# Mutating an antibody Fv against killifish acyl-CoA binding domain containing 7

The target was acyl-CoA binding domain containing 7 from Nothobranchius furzeri.

Target sequence: LTETQFLMINLIIIIRIKNNKLCIFWKPTNEELLTLYGLYKQVLVGDVNTERPTVDPTGKAKWDAWQSRKGMSKDDAMATYITEANGIISKYGM

Starting Fv, numbered sequentially along each chain: VH: EVQLLESGGGLVQPGGSLRLSCAASGFTFDAYFMAWVRQAPGKGLEWVSLLNDDGILSYYADSVKGRFTISRDNSKNTLFLQMNRLRVEDTAVYFCVRPNFLLLNAIDLWGRGTLVTVSS VL: DIQMTQSPSTLSASVGDRVTMTCRASQTVNYFLAWYQQKPGKAPKLLIYQADDLESGIPSRFSGSGSGTEFTLTISSLQPDDVATYYCQQSFGAPTFGLGTKVEIK

All structures and outcomes here were predicted by a structural model, and however plausible, none was verified by measurement.

## CDR-L1 and CDR-H2

The first mutant, light-chain p.Asn30Ser, was a better predicted binder than the start. Asn30 had rested against target Ile24, which serine only grazed, while heavy-chain Leu57 gained contact with target Leu44. A smaller side chain may have let the Fv settle more comfortably. This became the running best.

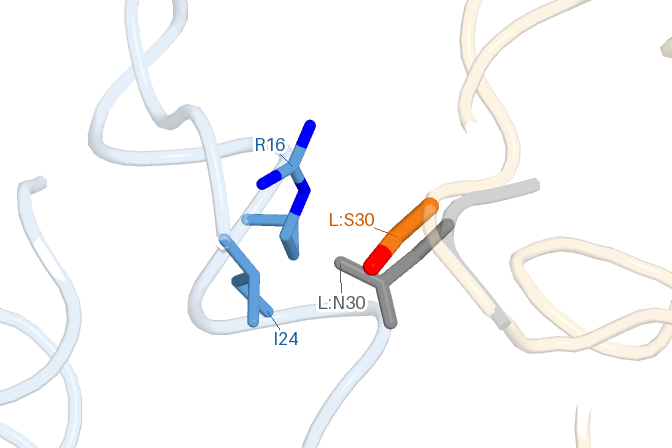
Light-chain p.Asn30Ser near target Arg16 and Ile24, with the old side chain gray, the new one orange and target residues blue. Throughout, dashed lines are the polar contacts of just the one model drawn; the description keeps to bonds found in a majority of the models.

Combining heavy-chain p.Asn52Thr with light-chain p.Tyr31Leu and p.Gly93Thr was expected to reduce affinity. Thr52 touched target Ile9 but lost the hydrogen bond to target Tyr40, which heavy-chain Asp54 picked up. Tyr31 had lain across target Ile24, Phe25 and Lys27 and hydrogen-bonded to the Phe25 backbone; leucine, with no hydroxyl, kept only the Lys27 contact. Thr93 made no lasting contact. Either lost bond could have mattered, and the mutant was dropped.

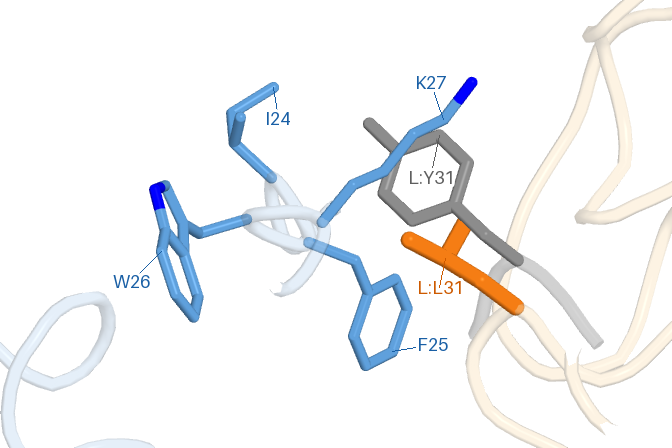
Light-chain p.Tyr31Leu beside target Ile24, Phe25, Trp26 and Lys27.

On its own, light-chain p.Tyr31Asn also came out behind in the prediction. Asparagine traded the ring's broad contact and the Phe25 bond for contact with target Trp26 and a hydrogen bond to its backbone. Light-chain Gln50 lost its backbone hydrogen bond to target Lys27, and heavy-chain Ile56 left target Leu44. In this background the new bond apparently did not cover those losses, so Tyr31 stayed.

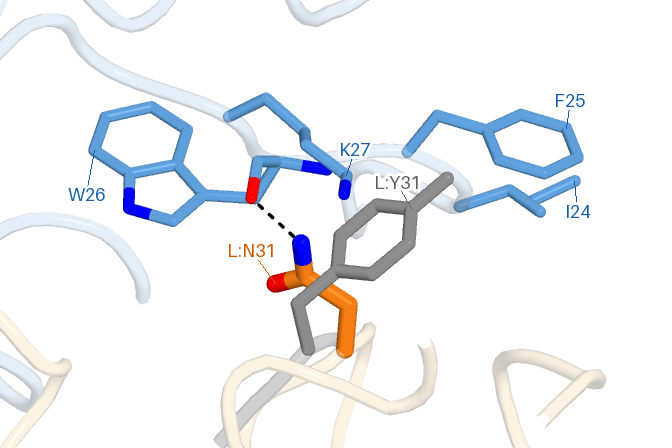
Light-chain p.Tyr31Asn beside target residues Ile24 through Lys27.

Heavy-chain p.Ser58Thr left predicted affinity about level and was not kept. Both residues merely brushed target Ile9, so the extra methyl group had little to work with. Nearby, heavy-chain Asp54 replaced Leu57 against target Leu44.

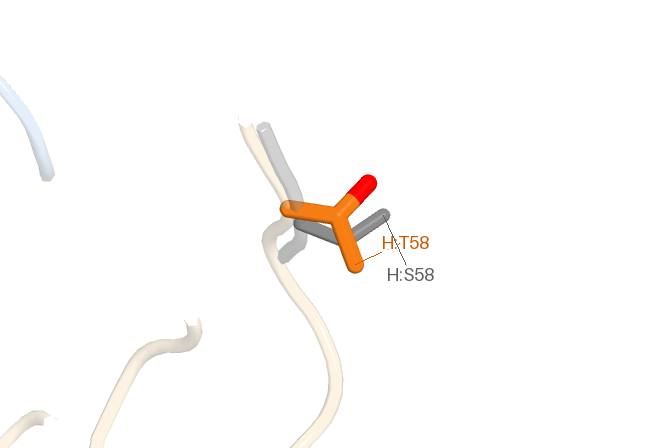
Heavy-chain p.Ser58Thr, with no target residue close enough to draw.

## CDR-H3 and the light-chain loops

Heavy-chain p.Ser58Thr and p.Asn100Glu, together with light-chain p.Asp53Asn, made a better predicted binder. Asn100 had made no lasting contact, whereas the longer, negatively charged glutamate formed a salt bridge with target Lys62. Light-chain Asn53 held target Lys27 by a hydrogen bond in place of a salt bridge, and Thr58 stayed clear of the target.

Elsewhere, heavy-chain Leu104 reached target Pro28 and light-chain Ser30 bonded to the target Trp26 backbone, while light-chain Tyr31 lost its Phe25 bond and Gln50 let go of Lys27. The new salt bridge was a tempting explanation, but it was never tested alone. All three mutations entered the running best.

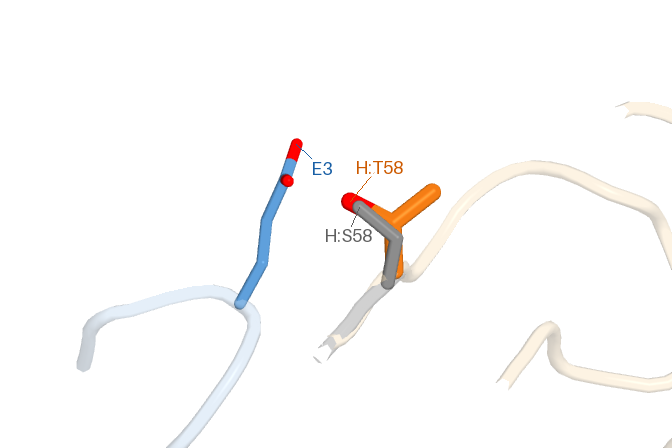
Heavy-chain p.Ser58Thr with target Glu3.

Heavy-chain p.Leu103Lys with light-chain p.Tyr31Asn and p.Phe32Leu made little difference to the prediction. Neither residue at 103 engaged the target. Asn31 exchanged ring contacts with target Phe25, Trp26 and Lys27 for a bond to the Trp26 backbone, and Leu32 kept Trp26 but lost target Leu11. The pose shifted, and light-chain Phe92 met target Arg16. Gains and losses may have cancelled, and the running best stood.

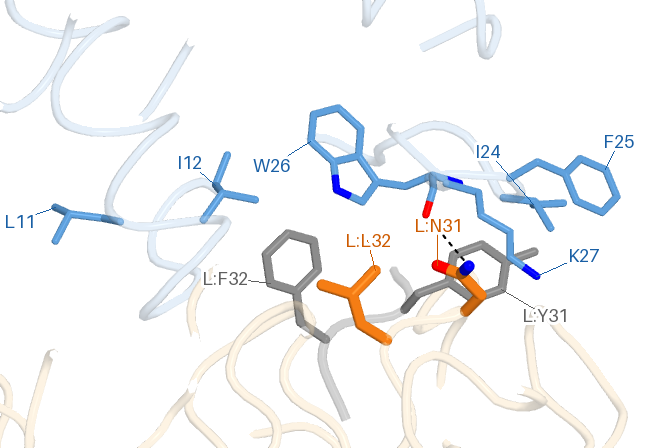
Light-chain p.Tyr31Asn and p.Phe32Leu near target Leu11, Phe25, Trp26 and Lys27.

## The CDR-H2 aspartates and the CDR-L1 edge

The mutant carrying heavy-chain p.Asp53Leu and p.Asp54Met plus light-chain p.Tyr31Glu fell far behind in the prediction and was discarded. The model could not place it reliably, so only the old contacts offered clues. Both aspartates had formed salt bridges with target Lys41, and Asp53 had also hydrogen-bonded to target Tyr37 and Tyr40. Hydrophobic side chains could supply none of that, a likely problem, although replacing the Tyr31 ring with a charge may have contributed.

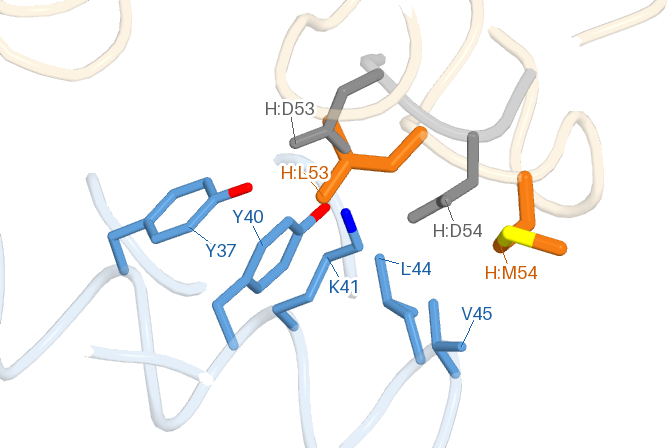
Heavy-chain p.Asp53Leu and p.Asp54Met facing target Tyr37, Tyr40, Lys41, Leu44 and Val45.

A large drop in affinity was also predicted for heavy-chain p.Ile56Asp and p.Asn105Thr with light-chain p.Ser30His. Ile56 had sat against target Leu44, a poor partner for a carboxylate, and Asp56 hardly reached it. The bulkier His30 leaned on target Ile24 and lacked serine's bond to the Trp26 backbone. Thr105 only skimmed target Ile12. The changes at 56 and 30 looked the likelier causes, and none of the three was kept.

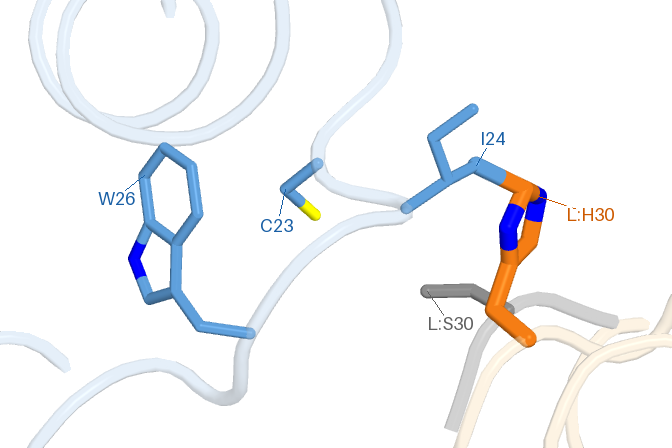
Light-chain p.Ser30His near target Cys23, Ile24 and Trp26.

Heavy-chain p.Asp54Asn with light-chain p.Ser30Asn and p.Ser91Ala gave a poorer predicted binder. Neutral Asn54 lost the salt bridge to target Lys41 and lay against Leu44, which heavy-chain Ile56 and Leu57 both left as the pose moved. Asn30 bonded to the backbone of target Ile24 instead of Trp26, and Ala91 scarcely met Ile12. The mutant was set aside. Its result was consistent with a preference for charge at 54 and serine at 30, without separating the two.

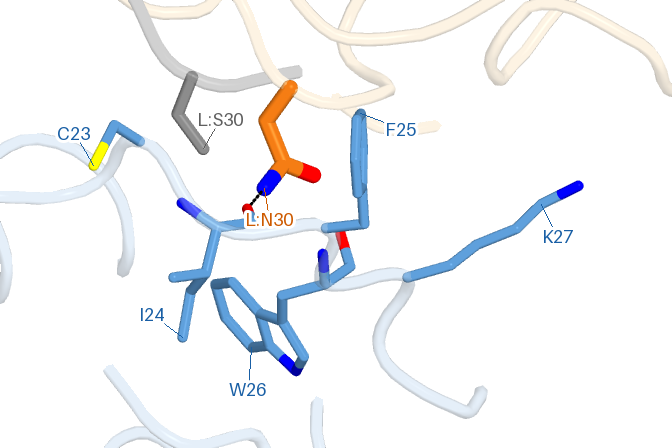
Light-chain p.Ser30Asn beside target residues Cys23 through Lys27.

## Around target Trp26

Light-chain p.Phe32Leu alone was expected to reduce affinity, and it was not adopted. The phenyl ring had touched both target Leu11 and Trp26, while the smaller leucine held neither. Across the interface, heavy-chain Asp54 lost its Lys41 salt bridge, and Ile56 and Leu57 lost Leu44. In this setting the ring may have helped steady the whole Fv.

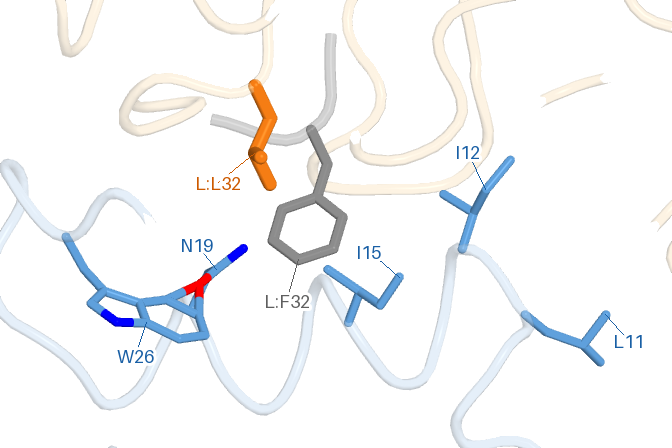
Light-chain p.Phe32Leu near target Leu11, Ile12, Ile15 and Trp26.

Retested in the current background, light-chain p.Tyr31Asn came out about even in the prediction, leaving the running best unchanged. It again swapped ring contacts for a bond to the target Trp26 backbone, while heavy-chain Leu104 lost target Pro28 and light-chain Asn53 lost its Lys27 bond. The swap may have cost less this time because the bonds from light-chain Tyr31 and Gln50 had already gone.

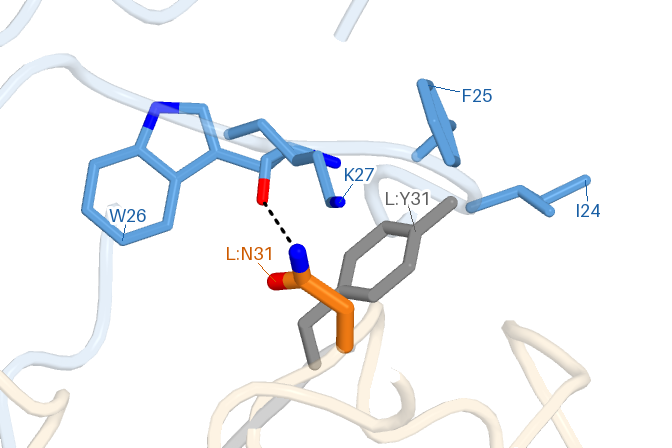
Light-chain p.Tyr31Asn alongside target Ile24, Phe25, Trp26 and Lys27.

With heavy-chain p.Asn105Met added to light-chain p.Tyr31Asn and p.Phe32Leu, the mutant came out ahead in the prediction. Asn105 had no stable partner, but the longer, flexible methionine reached target Asn10. Asn31 bonded to the target Trp26 backbone, which light-chain Ser30 released, and Leu32 stayed against Trp26. Heavy-chain Asp53 added contact with target Tyr40, and light-chain Phe92 with Ile14.

The same light-chain pair had been neutral alongside heavy-chain p.Leu103Lys. That pointed toward Met105, although it was never tried alone. All three mutations were carried into the running best.

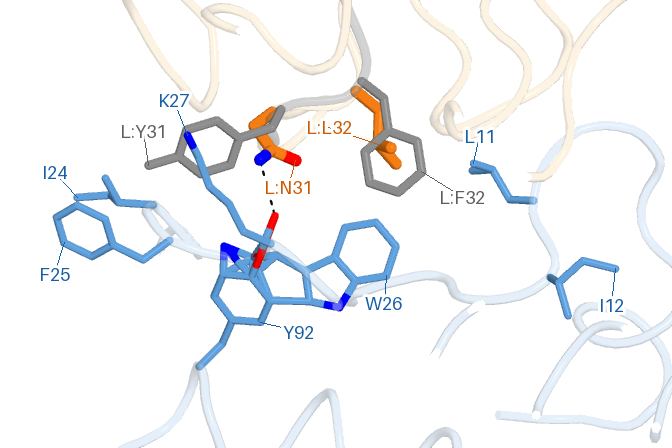
Light-chain p.Tyr31Asn and p.Phe32Leu near target Leu11, Ile12, Phe25, Trp26 and Lys27.

## The hydrophobic contacts and their neighbors

Heavy-chain p.Phe27Pro and p.Leu104Arg with light-chain p.Phe92Tyr produced a much poorer predicted binder, with no dependable pose, and were rejected. Leu104 had nestled against target Trp26 and Leu33, a greasy site unlikely to welcome a charge. Phe92 had met target Ile14, where a hydroxyl offered no obvious benefit. Phe27 had only grazed target Asp56, but proline could have distorted CDR-H1. Any of these might have contributed.

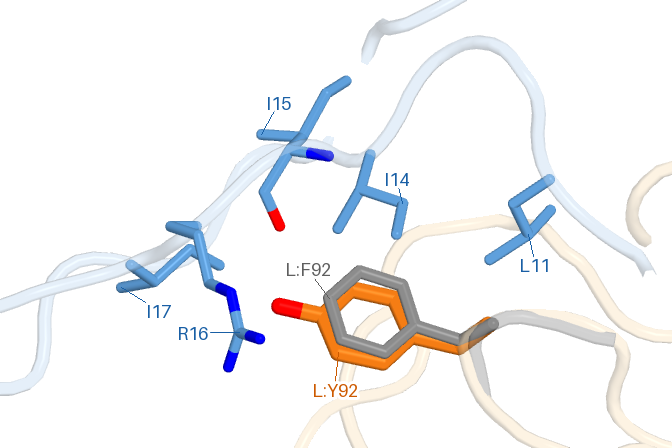
Light-chain p.Phe92Tyr, laid onto the earlier design's pose, near target Leu11, Ile14, Ile15 and Arg16.

No clear change in affinity was predicted for heavy-chain p.Phe27Tyr with light-chain p.Leu32Ile and p.Asp52Asn. Tyr27 remained at the fringe of target Asp56, Ile32 lost contact with target Trp26, and Asn52 turned the salt bridge to target Lys27 into a hydrogen bond. These conservative swaps seemed tolerated as a group but were not retained.

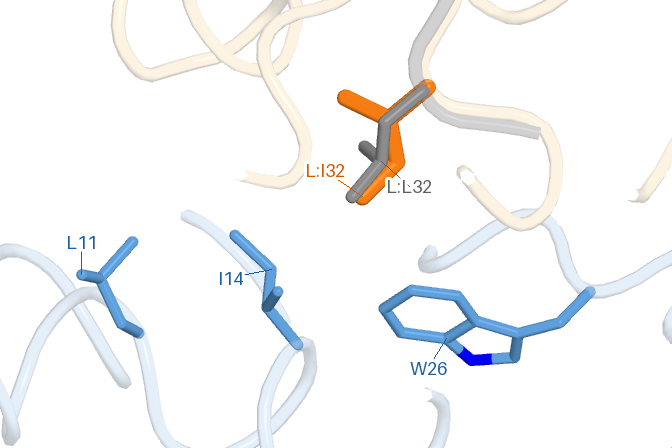
Light-chain p.Leu32Ile near target Leu11, Ile14 and Trp26.

Heavy-chain p.Asp53Phe and p.Phe101Tyr plus light-chain p.Leu32Glu were expected to reduce affinity sharply. Phe53 still touched target Tyr37 and Tyr40 but could form neither the hydrogen bonds nor the Lys41 salt bridge. Tyr101 left target Tyr37, met Ile13 and bonded to the Leu33 backbone. Glu32 abandoned target Trp26 for a salt bridge with Arg16.

The pose shifted, costing heavy-chain Thr28, Tyr32 and Phe33 their packing against target Asp56, Thr58 and Tyr40, respectively. The new polar contacts apparently could not replace the old network, and the mutant was dropped.

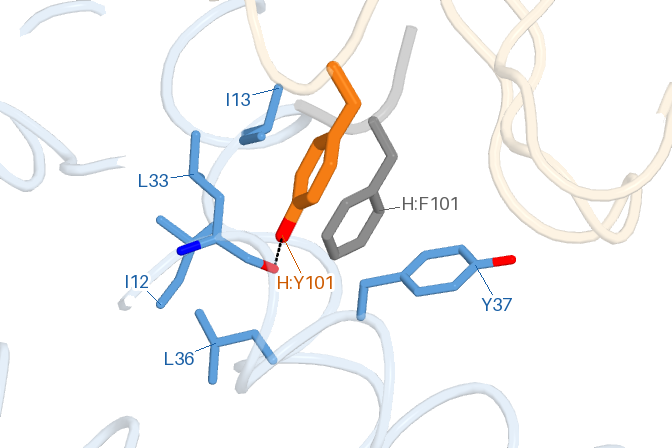
Heavy-chain p.Phe101Tyr among target Ile12, Ile13, Leu33, Leu36 and Tyr37.

Heavy-chain p.Pro99Ala was neither ahead nor behind in the prediction and was not kept. Neither residue held the target. Heavy-chain Phe101 lost target Leu33 and light-chain Phe92 lost Ile14, and the contacts did not explain why this cost so little.

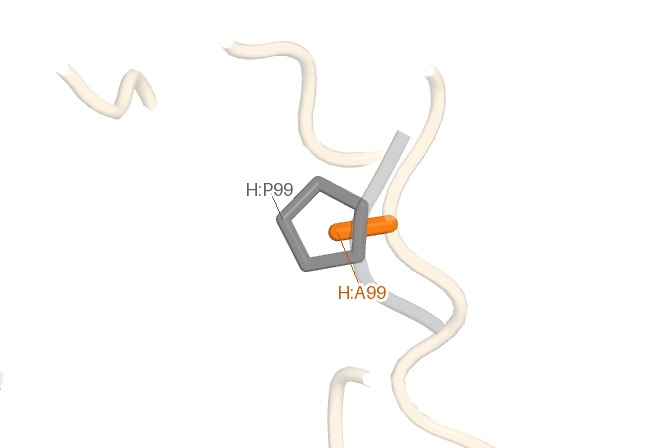
Heavy-chain p.Pro99Ala, with no target residue near enough to show.

## What the predictions favored

The overall best carried heavy-chain p.Ser58Thr, p.Asn100Glu and p.Asn105Met, and light-chain p.Asn30Ser, p.Tyr31Asn, p.Phe32Leu and p.Asp53Asn. It was a far better predicted binder than the start, with a moderately confident interface.

Its sequence: VH: EVQLLESGGGLVQPGGSLRLSCAASGFTFDAYFMAWVRQAPGKGLEWVSLLNDDGILTYYADSVKGRFTISRDNSKNTLFLQMNRLRVEDTAVYFCVRPEFLLLMAIDLWGRGTLVTVSS VL: DIQMTQSPSTLSASVGDRVTMTCRASQTVSNLLAWYQQKPGKAPKLLIYQADNLESGIPSRFSGSGSGTEFTLTISSLQPDDVATYYCQQSFGAPTFGLGTKVEIK

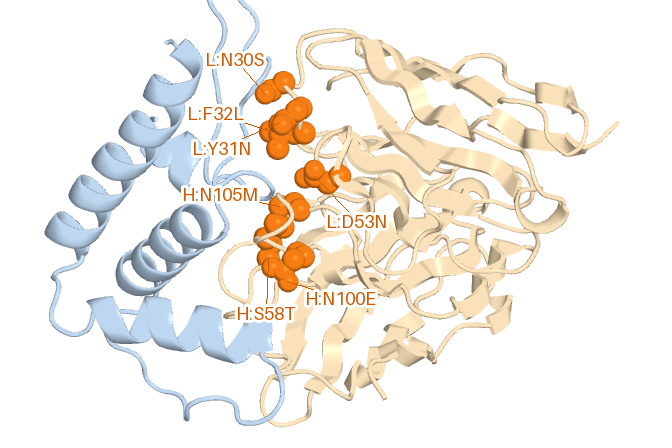
The whole final complex, with the target pale blue, the binder pale orange and side chains that differ from the start as orange spheres.

The predictions favored acidic residues facing the target's helical lysines: heavy-chain Asp53 and Asp54 at Lys41, and Glu100 at Lys62. Asp53 also bonded to target Tyr37 and Tyr40, the latter shared with heavy-chain Asn52. Heavy-chain Thr28 and Tyr32 hydrogen-bonded to target Asp56 throughout the comparison of start and finish, but were never varied. Target Lys27 seemed less demanding and tolerated a neutral amide at light-chain 52 or 53.

Hydrophobic side chains carried much of the rest. Heavy-chain Phe101, Leu102 and Leu104 surrounded target Leu33, Ile56 covered Leu44, Met105 reached Asn10, and light-chain Phe92 met Ile14. Along target Cys23 to Trp26, the best design used small polar residues, light-chain Ser30 and Asn31, to bond to the backbone, with Leu32 against Trp26. Asn31 and Leu32 paid off only in combination with Met105.

The changes to avoid, as far as combined mutants could show, were removing the CDR-H2 carboxylates, enlarging light-chain Ser30, and putting charges into the hydrophobic contacts at heavy-chain 56 and 104 or light-chain 32.